An arginine on a helix of the bacterial cell division protein ZapA offers a binder both a charged tip for hydrogen bonding and a long aliphatic stem to lie against. The binder here is a nanobody, numbered sequentially rather than by an antibody scheme. All structures and effects on binding are computed, not measured.

ZapA sequence: MSQPLTVSLRILDKEYQVACPPEERYNLEEAARHLDATMRDIRNRGKVIGLERIAVMAALNISHEMLISKRQQQQLSGEQQQQINELNQRLDQALARQQE

Starting nanobody: QVQLVESGGGVVQPGRSLRLSCAASGSTFRIYDMGWYRQAPGKQRELVASISATDGSTNYADSVKGRFTISRDNSKNTMYLQMNSLKPEDTAVYYCYAKSGLPFVPDDGDKNEYWGQGTQVTVSS

Predicted structure:
Amino acid sequence: MSQPLTVSLRILDKEYQVACPPEERYNLEEAARHLDATMRDIRNRGKVIGLERIAVMAALNISHEMLISKRQQQQLSGEQQQQINELNQRLDQALARQQE
Amino acid sequence: QVQLVESGGGVVQPGRSLRLSCAASGSTFRIYDMGWYRQAPGKQRELVASISATDGSTNYADSVKGRFTISRDNSKNTMYLQMNSLKPEDTAVYYCYAKSGLPFVPDDGDKNEYWGQGTQVTVSS
């Protein structure tokens, strides 16, 4: 296993140090950019009541994105499996006809 | 807090192509739904094309389907409109539009919607 790096992230102009496997550094930095954009959009709406509320609202939006993406991925995987099953049935039928 | 700057407009002959660009300032571009609107003299501003921040899905006005293509590049904070087979009816000022795509926001917060200044597209023989 690779030894962890400490990556310094800037989110809403504050620094955070996060231990990170070296192979995940790019993904961590992309996640931080997405989180920062989300938190800034919420803050920019002008009725923000502190960092905790901004963070909770950002987490709600990101959790919703994740759940929607998960459902869409599960639907696509199911459709692909159904197509594979249909192809296998056609192959089985063709092989059975060959024995006749 | 987001500034939108359009470019790529001009005067062209019918049948030709133009590519519009919309550059966005700031760090929130990646979560914004983006679109192009146009306004011809004496007419209301109308949606031409839009692209979702979430899944990249697109929508087009019927008058431009098959001729125009919207795209975005988050790494460059830029949205594009490729306009092919231009017609005199496409003559208008084209505006870049951005709106936050977040569904869960403070009840009484601002909408976080932004408009560019517009770029003129003129199609004449």
């Amino acid at each position: 296993m690779s030894q962890p790096l400490t990556v310094s992230l800037r989110i809403l102009d504050k620094e955070y140090q996060v231990a990170c496997p070296p192979e995940e550094r790019y993904n961590l930095e992309e996640a931080a950019r997405h989180l920062d954009a989300t938190m800034r959009d919420i803050r920019n709406r002008g009725k923000v009541i502190g960092l905790e509320r901004i963070a909770v609202m950002a987490a709600l939006n990101i959790s919703h994105e994740m759940l929607i993406s998960k459902r869409q991925q599960q639907q696509l995987s199911g459709e692909q499996q159904q197509q594979i099953n249909e192809l296998n049935q056609r192959l089985d039928q063709a092989l059975a006809r060959q024995q006749e | 807090q987001v500034q939108l700057v359009e470019s790529g407009g001009g005067v062209v002959q019918p049948g030709r192509s133009l590519r519009l660009s919309c550059a966005a300032s700031g760090s929130t571009f990646r979560i914004y739904d983006m679109g192009w609107y146009r306004q011809a003299p004496g007419k209301q501003r109308e949606l031409v094309a839009s692209i979702s921040a979430t899944d990249g899905s697109t929508n087009y006005a019927d008058s431009v389907k098959g001729r125009f293509t919207i795209s975005r590049d988050n790494s460059k904070n830029t949205m594009y409109l490729q306009m092919n087979s231009l017609k005199p009816e496409d003559t208008a000022v084209y505006y870049c539009y951005a709106k936050s795509g977040l569904p869960f926001v403070p009840d009484d917060g601002d909408k976080n919607e932004y408009w560019g200044q517009g770029t003129q597209v003129t199609v004449s023989s």

The arginine is ZapA's Arg45, one helical turn from Asp41. In the starting design, our first baseline, the nanobody's CDR1 loop lies over target Ala37 and Asp41, while CDR3 spans Arg45 and reaches Asn61 and His64. Mutations always refer to the nanobody, and a candidate replaces the baseline only when predicted to bind better.

Changing Phe104 to Leu and Val105 to Gln in CDR3 renders the binder far less potent in prediction. Phe104 had rested against target Leu60, Asn61 and His64, and Val105 against Arg45. The candidate has no reliable pose, but a smaller side chain at 104 and a polar one at 105 plausibly weaken this packing.

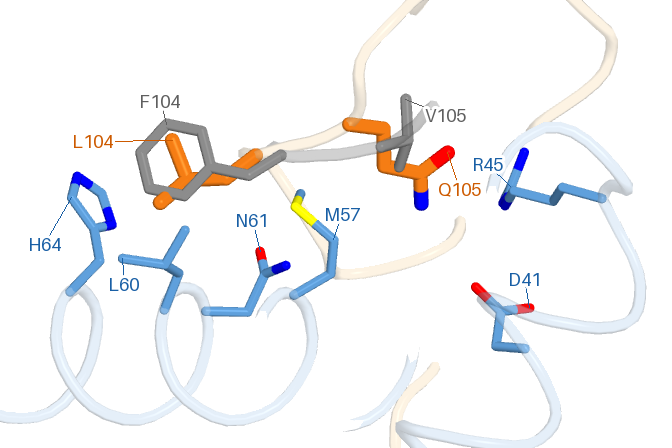
Phe104 to Leu and Val105 to Gln near target Arg45, Asn61 and His64, with old side chains gray, new ones orange and target residues blue. In every panel, a dashed line is a polar contact in that particular model; the text follows the consensus of the predictions, so the two can differ.

The binder bearing Ser100 to Tyr and Pro103 to Ala is expected to engage ZapA much less tightly. Ser100 had hydrogen-bonded to target Asp41 and Arg45, whereas Pro103 only grazed the surface. No convincing pose emerges; tyrosine may be too bulky, or the loop may need proline's rigidity.

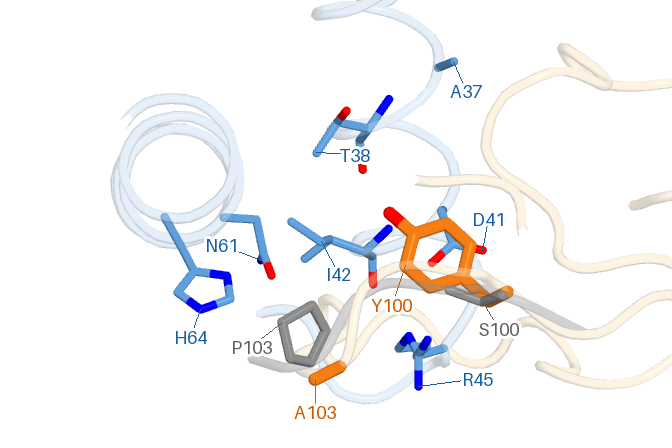
Ser100 to Tyr and Pro103 to Ala, overlaid on the baseline pose near target Asp41, Arg45 and Asn61.

In CDR1, Thr28 becomes Tyr and Tyr32 becomes Phe. What follows is a predicted impairment, with no dependable pose. Phenylalanine lacks the hydroxyl with which Tyr32 can bond to target Asp41, and a large ring may fit poorly where Thr28 met Ala37 and Arg40.

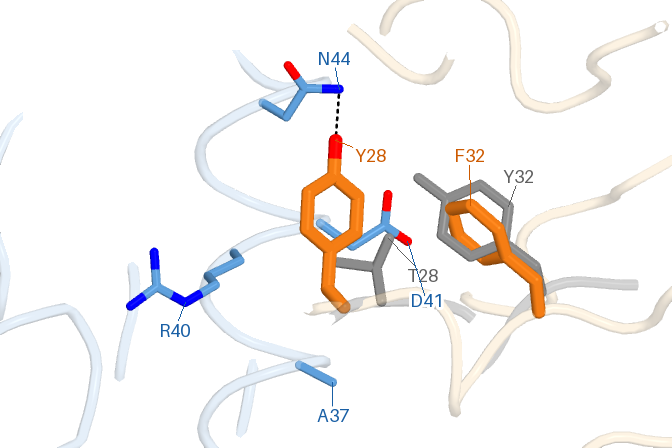
Thr28 to Tyr and Tyr32 to Phe beside target Ala37, Arg40 and Asp41.

I'd call Leu102 to Val, Val105 to Ile and Asp108 to Gly a predicted winner. Val102 keeps leucine's contacts with target Thr38, Asp41, Ile42 and Asn61 and adds a backbone hydrogen bond to Arg45. Ile105 extends the packing from Arg45 to Ile42 and Gly46. Gly108 gives up target Lys47, which now forms a salt bridge with binder Asp110. The loop seems better seated, although binder Asn112 loses its bonds to Asp41. All three mutations enter the baseline.

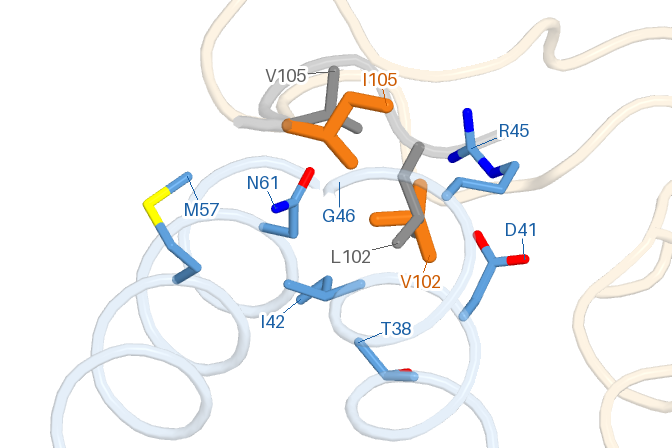
Leu102 to Val and Val105 to Ile against target Ile42, Arg45 and Gly46.

Gly109 to Arg with Tyr114 to Phe lowers predicted potency. Phe114 moves closer to target Arg45, but Arg109 finds no steady partner, and binder Asp110 loses its backbone bonds to Arg45 and its bridge to Lys47. Replacing a flexible glycine may distort this turn.

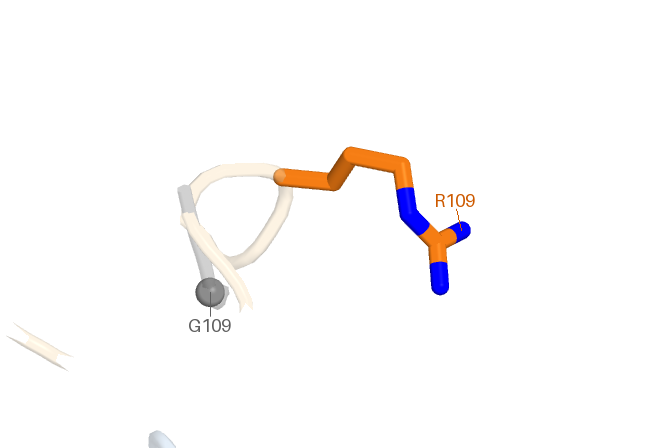
Gly109 to Arg, with the old binder overlaid on the new pose and no target residue near enough to draw.

With Ile105 to Leu and Asn112 to Asp, the binder engages ZapA more tightly in the model, and both mutations are kept. The contacts do not show why: residue 105 still covers target Ile42, Arg45 and Gly46, and residue 112 still only brushes Arg45. Leucine's shape or aspartate's attraction to this basic patch could contribute.

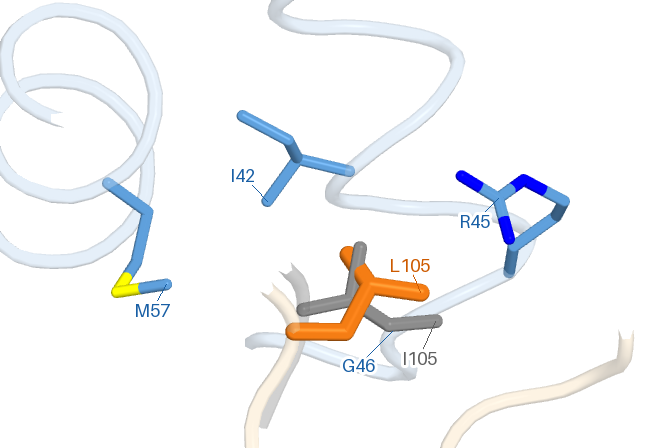
Ile105 to Leu beside target Ile42, Arg45 and Gly46.

Arg30 and Val102 both become Pro. Predicted binding suffers severely, and no reliable pose remains. Binder Arg30 had paired with target Glu30 and lain against Arg33 and Ala37. Proline removes that charge and constrains the backbone, a likely problem at 102, where the main chain bonded to Arg45.

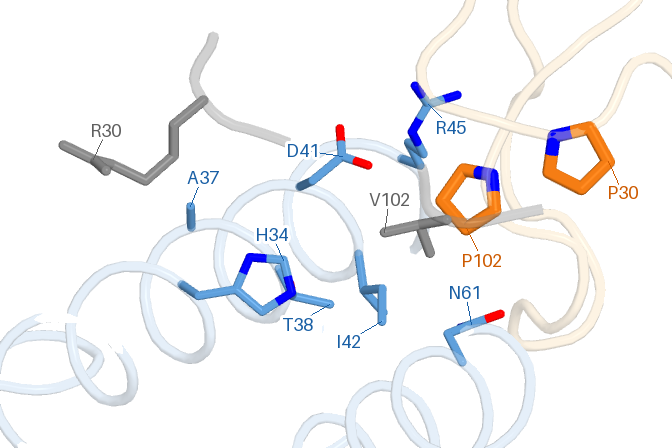
Arg30 to Pro and Val102 to Pro near target Ala37, Ile42 and Arg45.

Ser27 to Met with Asp112 to Asn looks neutral for predicted binding, so the baseline stands. Met27 makes no steady contact. Asn112 and binder Tyr32 gain hydrogen bonds to target Arg45, but Thr28 loses some packing and Arg30 its salt bridge. Gains and losses may cancel.

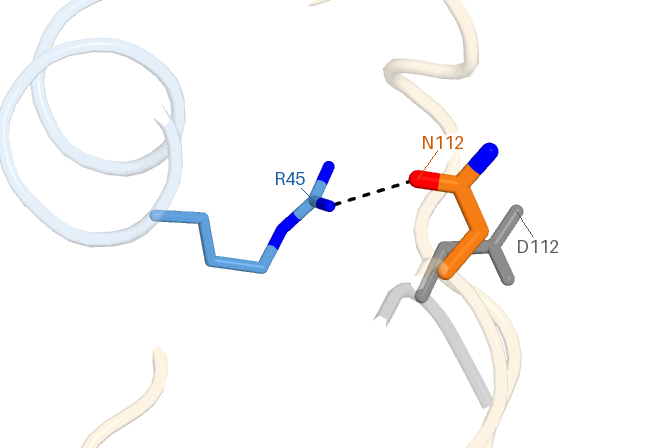
Asp112 to Asn beside target Arg45.

Arg30 to Ser with Val102 to Leu makes the binder far less potent in prediction. Serine is too short to reproduce arginine's contacts with target Glu30 and Arg33. Leu102 touches the same residues as valine but loses the backbone bond to Arg45, so both loops give something up.

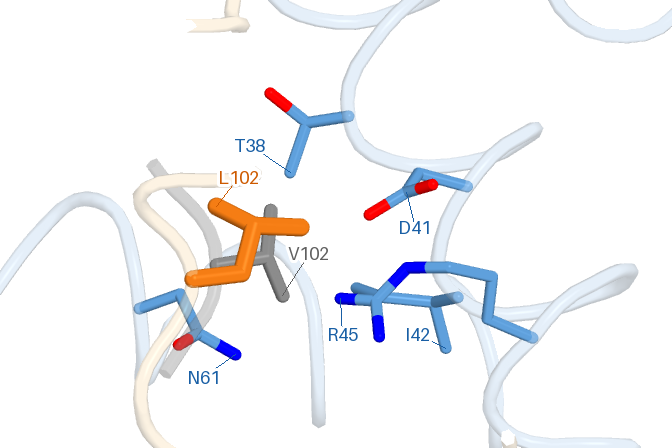
Val102 to Leu among target Thr38, Ile42, Arg45 and Asn61.

The candidate bearing Ser27 to Thr, Arg30 to Ser and Gly108 to Leu is expected to bind less tightly than the baseline. Thr27 gains a hydrogen bond to target Asp41, but Ser30 scarcely reaches Ala37, binder Thr28 loses its packing, and Leu108 finds no partner. One new bond apparently cannot repay a loosened CDR1.

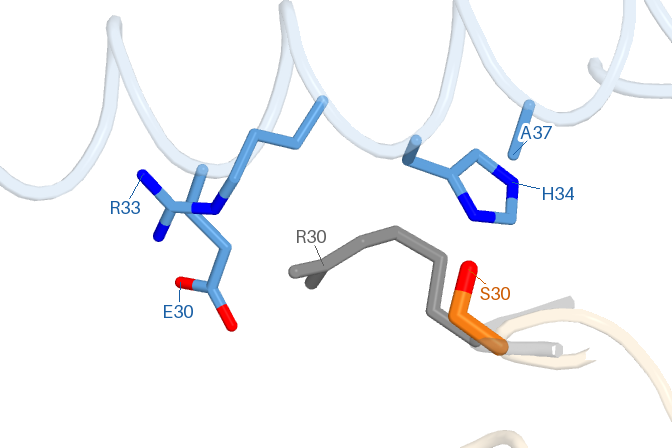
Arg30 to Ser facing target Glu30, Arg33 and Ala37.

Arg30 becomes Lys and Ser100 becomes Trp. The computed result is a large impairment, without a trustworthy pose. Lysine preserves the charge that paired with target Glu30, which makes tryptophan the likelier culprit: it may not fit where serine bonded to Asp41 and Arg45.

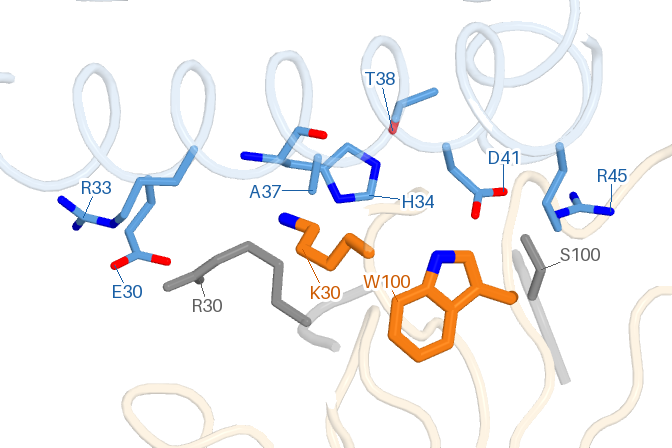
Arg30 to Lys and Ser100 to Trp, overlaid on the baseline pose near target Glu30, Asp41 and Arg45.

I'd judge Asp33 to Leu with Lys111 to Pro a predicted gain, and both join the baseline. Binder residue 33 has no steady target contact before or after, and residue 111 keeps its backbone bond to target Arg45, so the contacts offer no explanation. Proline may stiffen the loop usefully, or removing lysine may ease repulsion from Arg45 and Lys47.

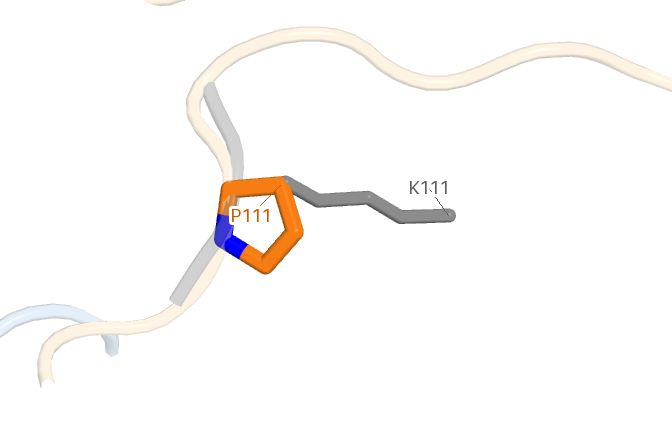
Lys111 to Pro, with no target residue near enough to draw.

Ser100 to Asn with Pro103 to Thr sharply reduces predicted potency. Asn100 still bonds to target Asp41 but merely rests against Arg45. Thr103 adds a backbone bond to Asn61, yet binder Tyr32 loses its hold on Asp41. Even modest enlargement at 100 may disturb this network, though the lost proline could also matter.

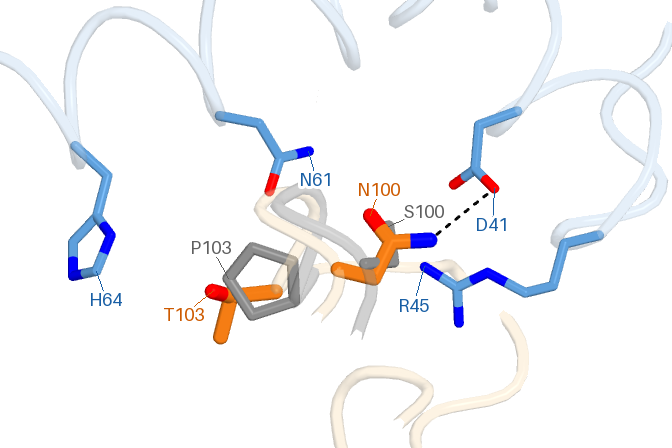
Ser100 to Asn and Pro103 to Thr near target Asp41, Arg45 and Asn61.

The binder bearing Phe104 to Val and Pro106 to Arg is modelled to engage ZapA far less tightly, and has no credible pose. Valine probably cannot cover target Asn61 and His64 as the ring did, while arginine brings a charge where proline met the nonpolar Val48.

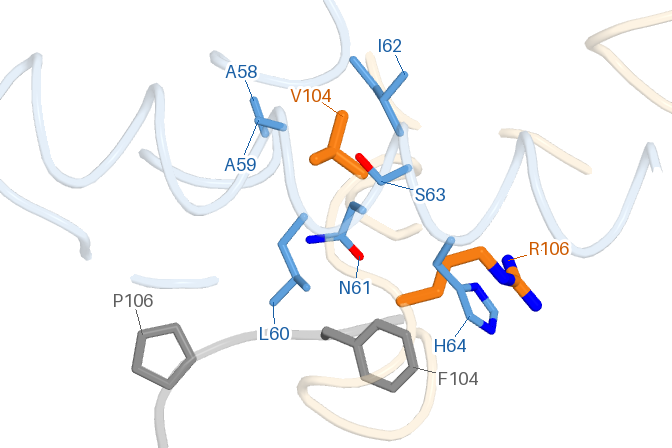
Phe104 to Val and Pro106 to Arg, overlaid on the baseline pose near target Leu60, Asn61 and His64.

Asp110 becomes Pro and Tyr114 becomes Phe, and predicted binding weakens. Residue 114 lies against target Arg45 either way. Pro110 also touches Arg45, but loses the backbone bonds to it and the salt bridge to Lys47, as one might expect without an amide hydrogen or a carboxylate.

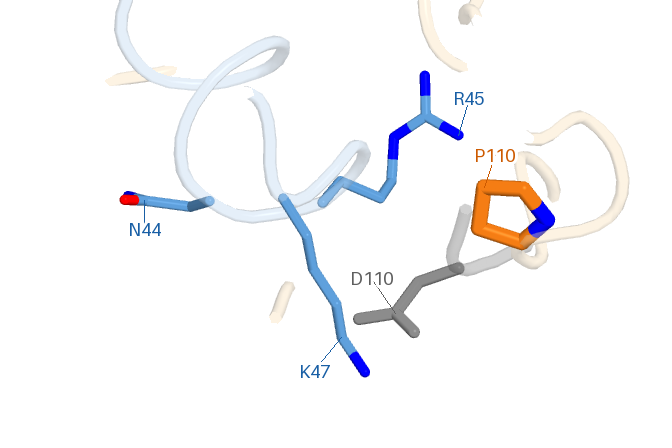
Asp110 to Pro beside target Arg45 and Lys47.

I'd call Ser27 to Gly, Ile31 to Val and Tyr114 to Asn a heavy predicted loss. Val31 still meets target Ala37 and Asp41, but residues 27 and 114 lose touch with ZapA, Thr28 sheds packing, and Tyr32 loses its bond to Asp41. A new bond from binder Thr54 to target Glu65 apparently does not compensate.

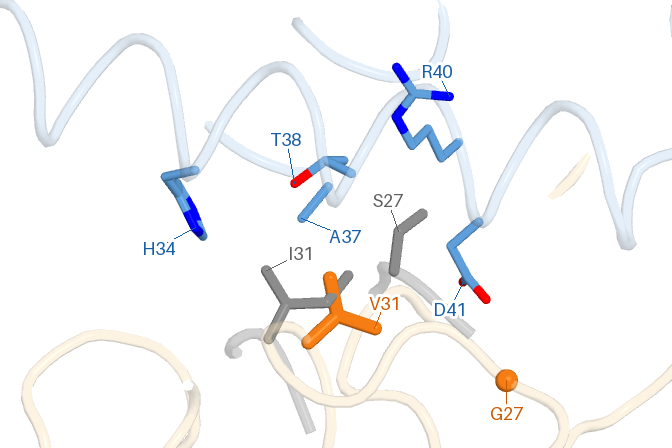
Ser27 to Gly and Ile31 to Val near target Ala37, Arg40 and Asp41.

Arg30 to His, Tyr32 to His and Gly108 to Leu leave the binder much less potent in prediction, with no reliable pose. The shorter histidines may miss target Arg33 and Ala37 at one position and Asp41 at the other. Gly108 had only grazed Lys47, though its flexibility may count.

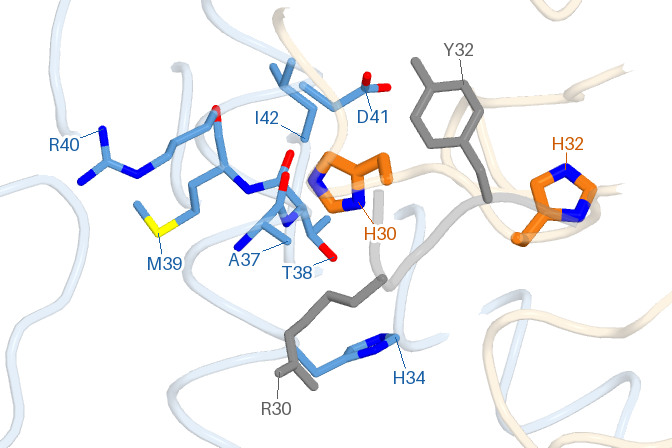
Arg30 to His and Tyr32 to His, overlaid on the baseline pose near target Ala37 and Asp41.

With Asp112 to Gln and Tyr114 to Glu, the binder is expected to engage ZapA about as tightly as before, and the baseline stays. Residue 112 remains marginal, while Glu114 gives up tyrosine's contact with target Arg45, suggesting that this contact is dispensable.

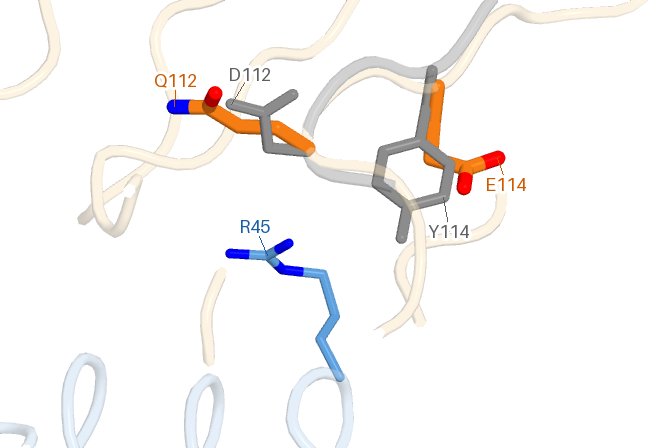
Asp112 to Gln and Tyr114 to Glu near target Arg45.

The best design therefore carries Leu33, Val102, Leu105, Gly108, Pro111 and Asp112. It is predicted to bind far better than the starting nanobody, with moderate confidence in the modelled interface.

Final nanobody: QVQLVESGGGVVQPGRSLRLSCAASGSTFRIYLMGWYRQAPGKQRELVASISATDGSTNYADSVKGRFTISRDNSKNTMYLQMNSLKPEDTAVYYCYAKSGVPFLPDGGDPDEYWGQGTQVTVSS

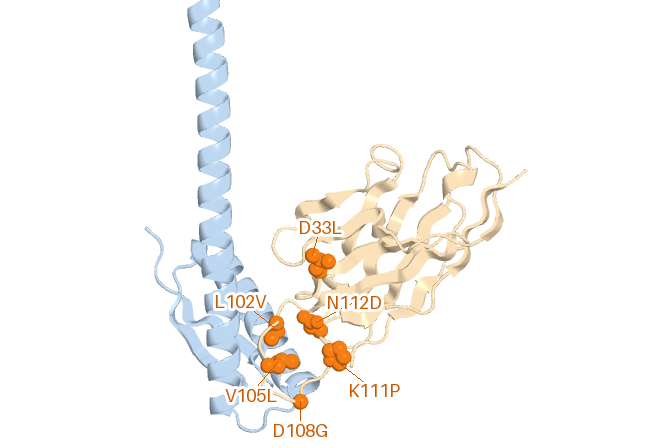
The final complex, with ZapA pale blue, the nanobody pale orange and side chains that differ from the start as orange spheres.

The predictions favor a binder organized around ZapA's Asp41 and Arg45, although mutations always came in groups, so individual preferences are inferences. Binder position 100 suits a small hydroxyl side chain that bonds to both, with Tyr32 also holding Asp41. Compact valine at 102 and leucine at 105 cover target Ile42, the ring of Phe104 covers Asn61 and His64, and Asp110 pairs with Lys47 while the backbone at 102, 110 and 111 bonds to Arg45. In CDR1, Thr28, Arg30 and Ile31 lie over target Ala37.

Positions 112 and 114 appear more tolerant. The models discourage enlarging Ser100, shrinking Phe104, replacing Arg30, Tyr32 or Pro103, and placing proline at 102 or 110, where it may disrupt the backbone's grip on Arg45.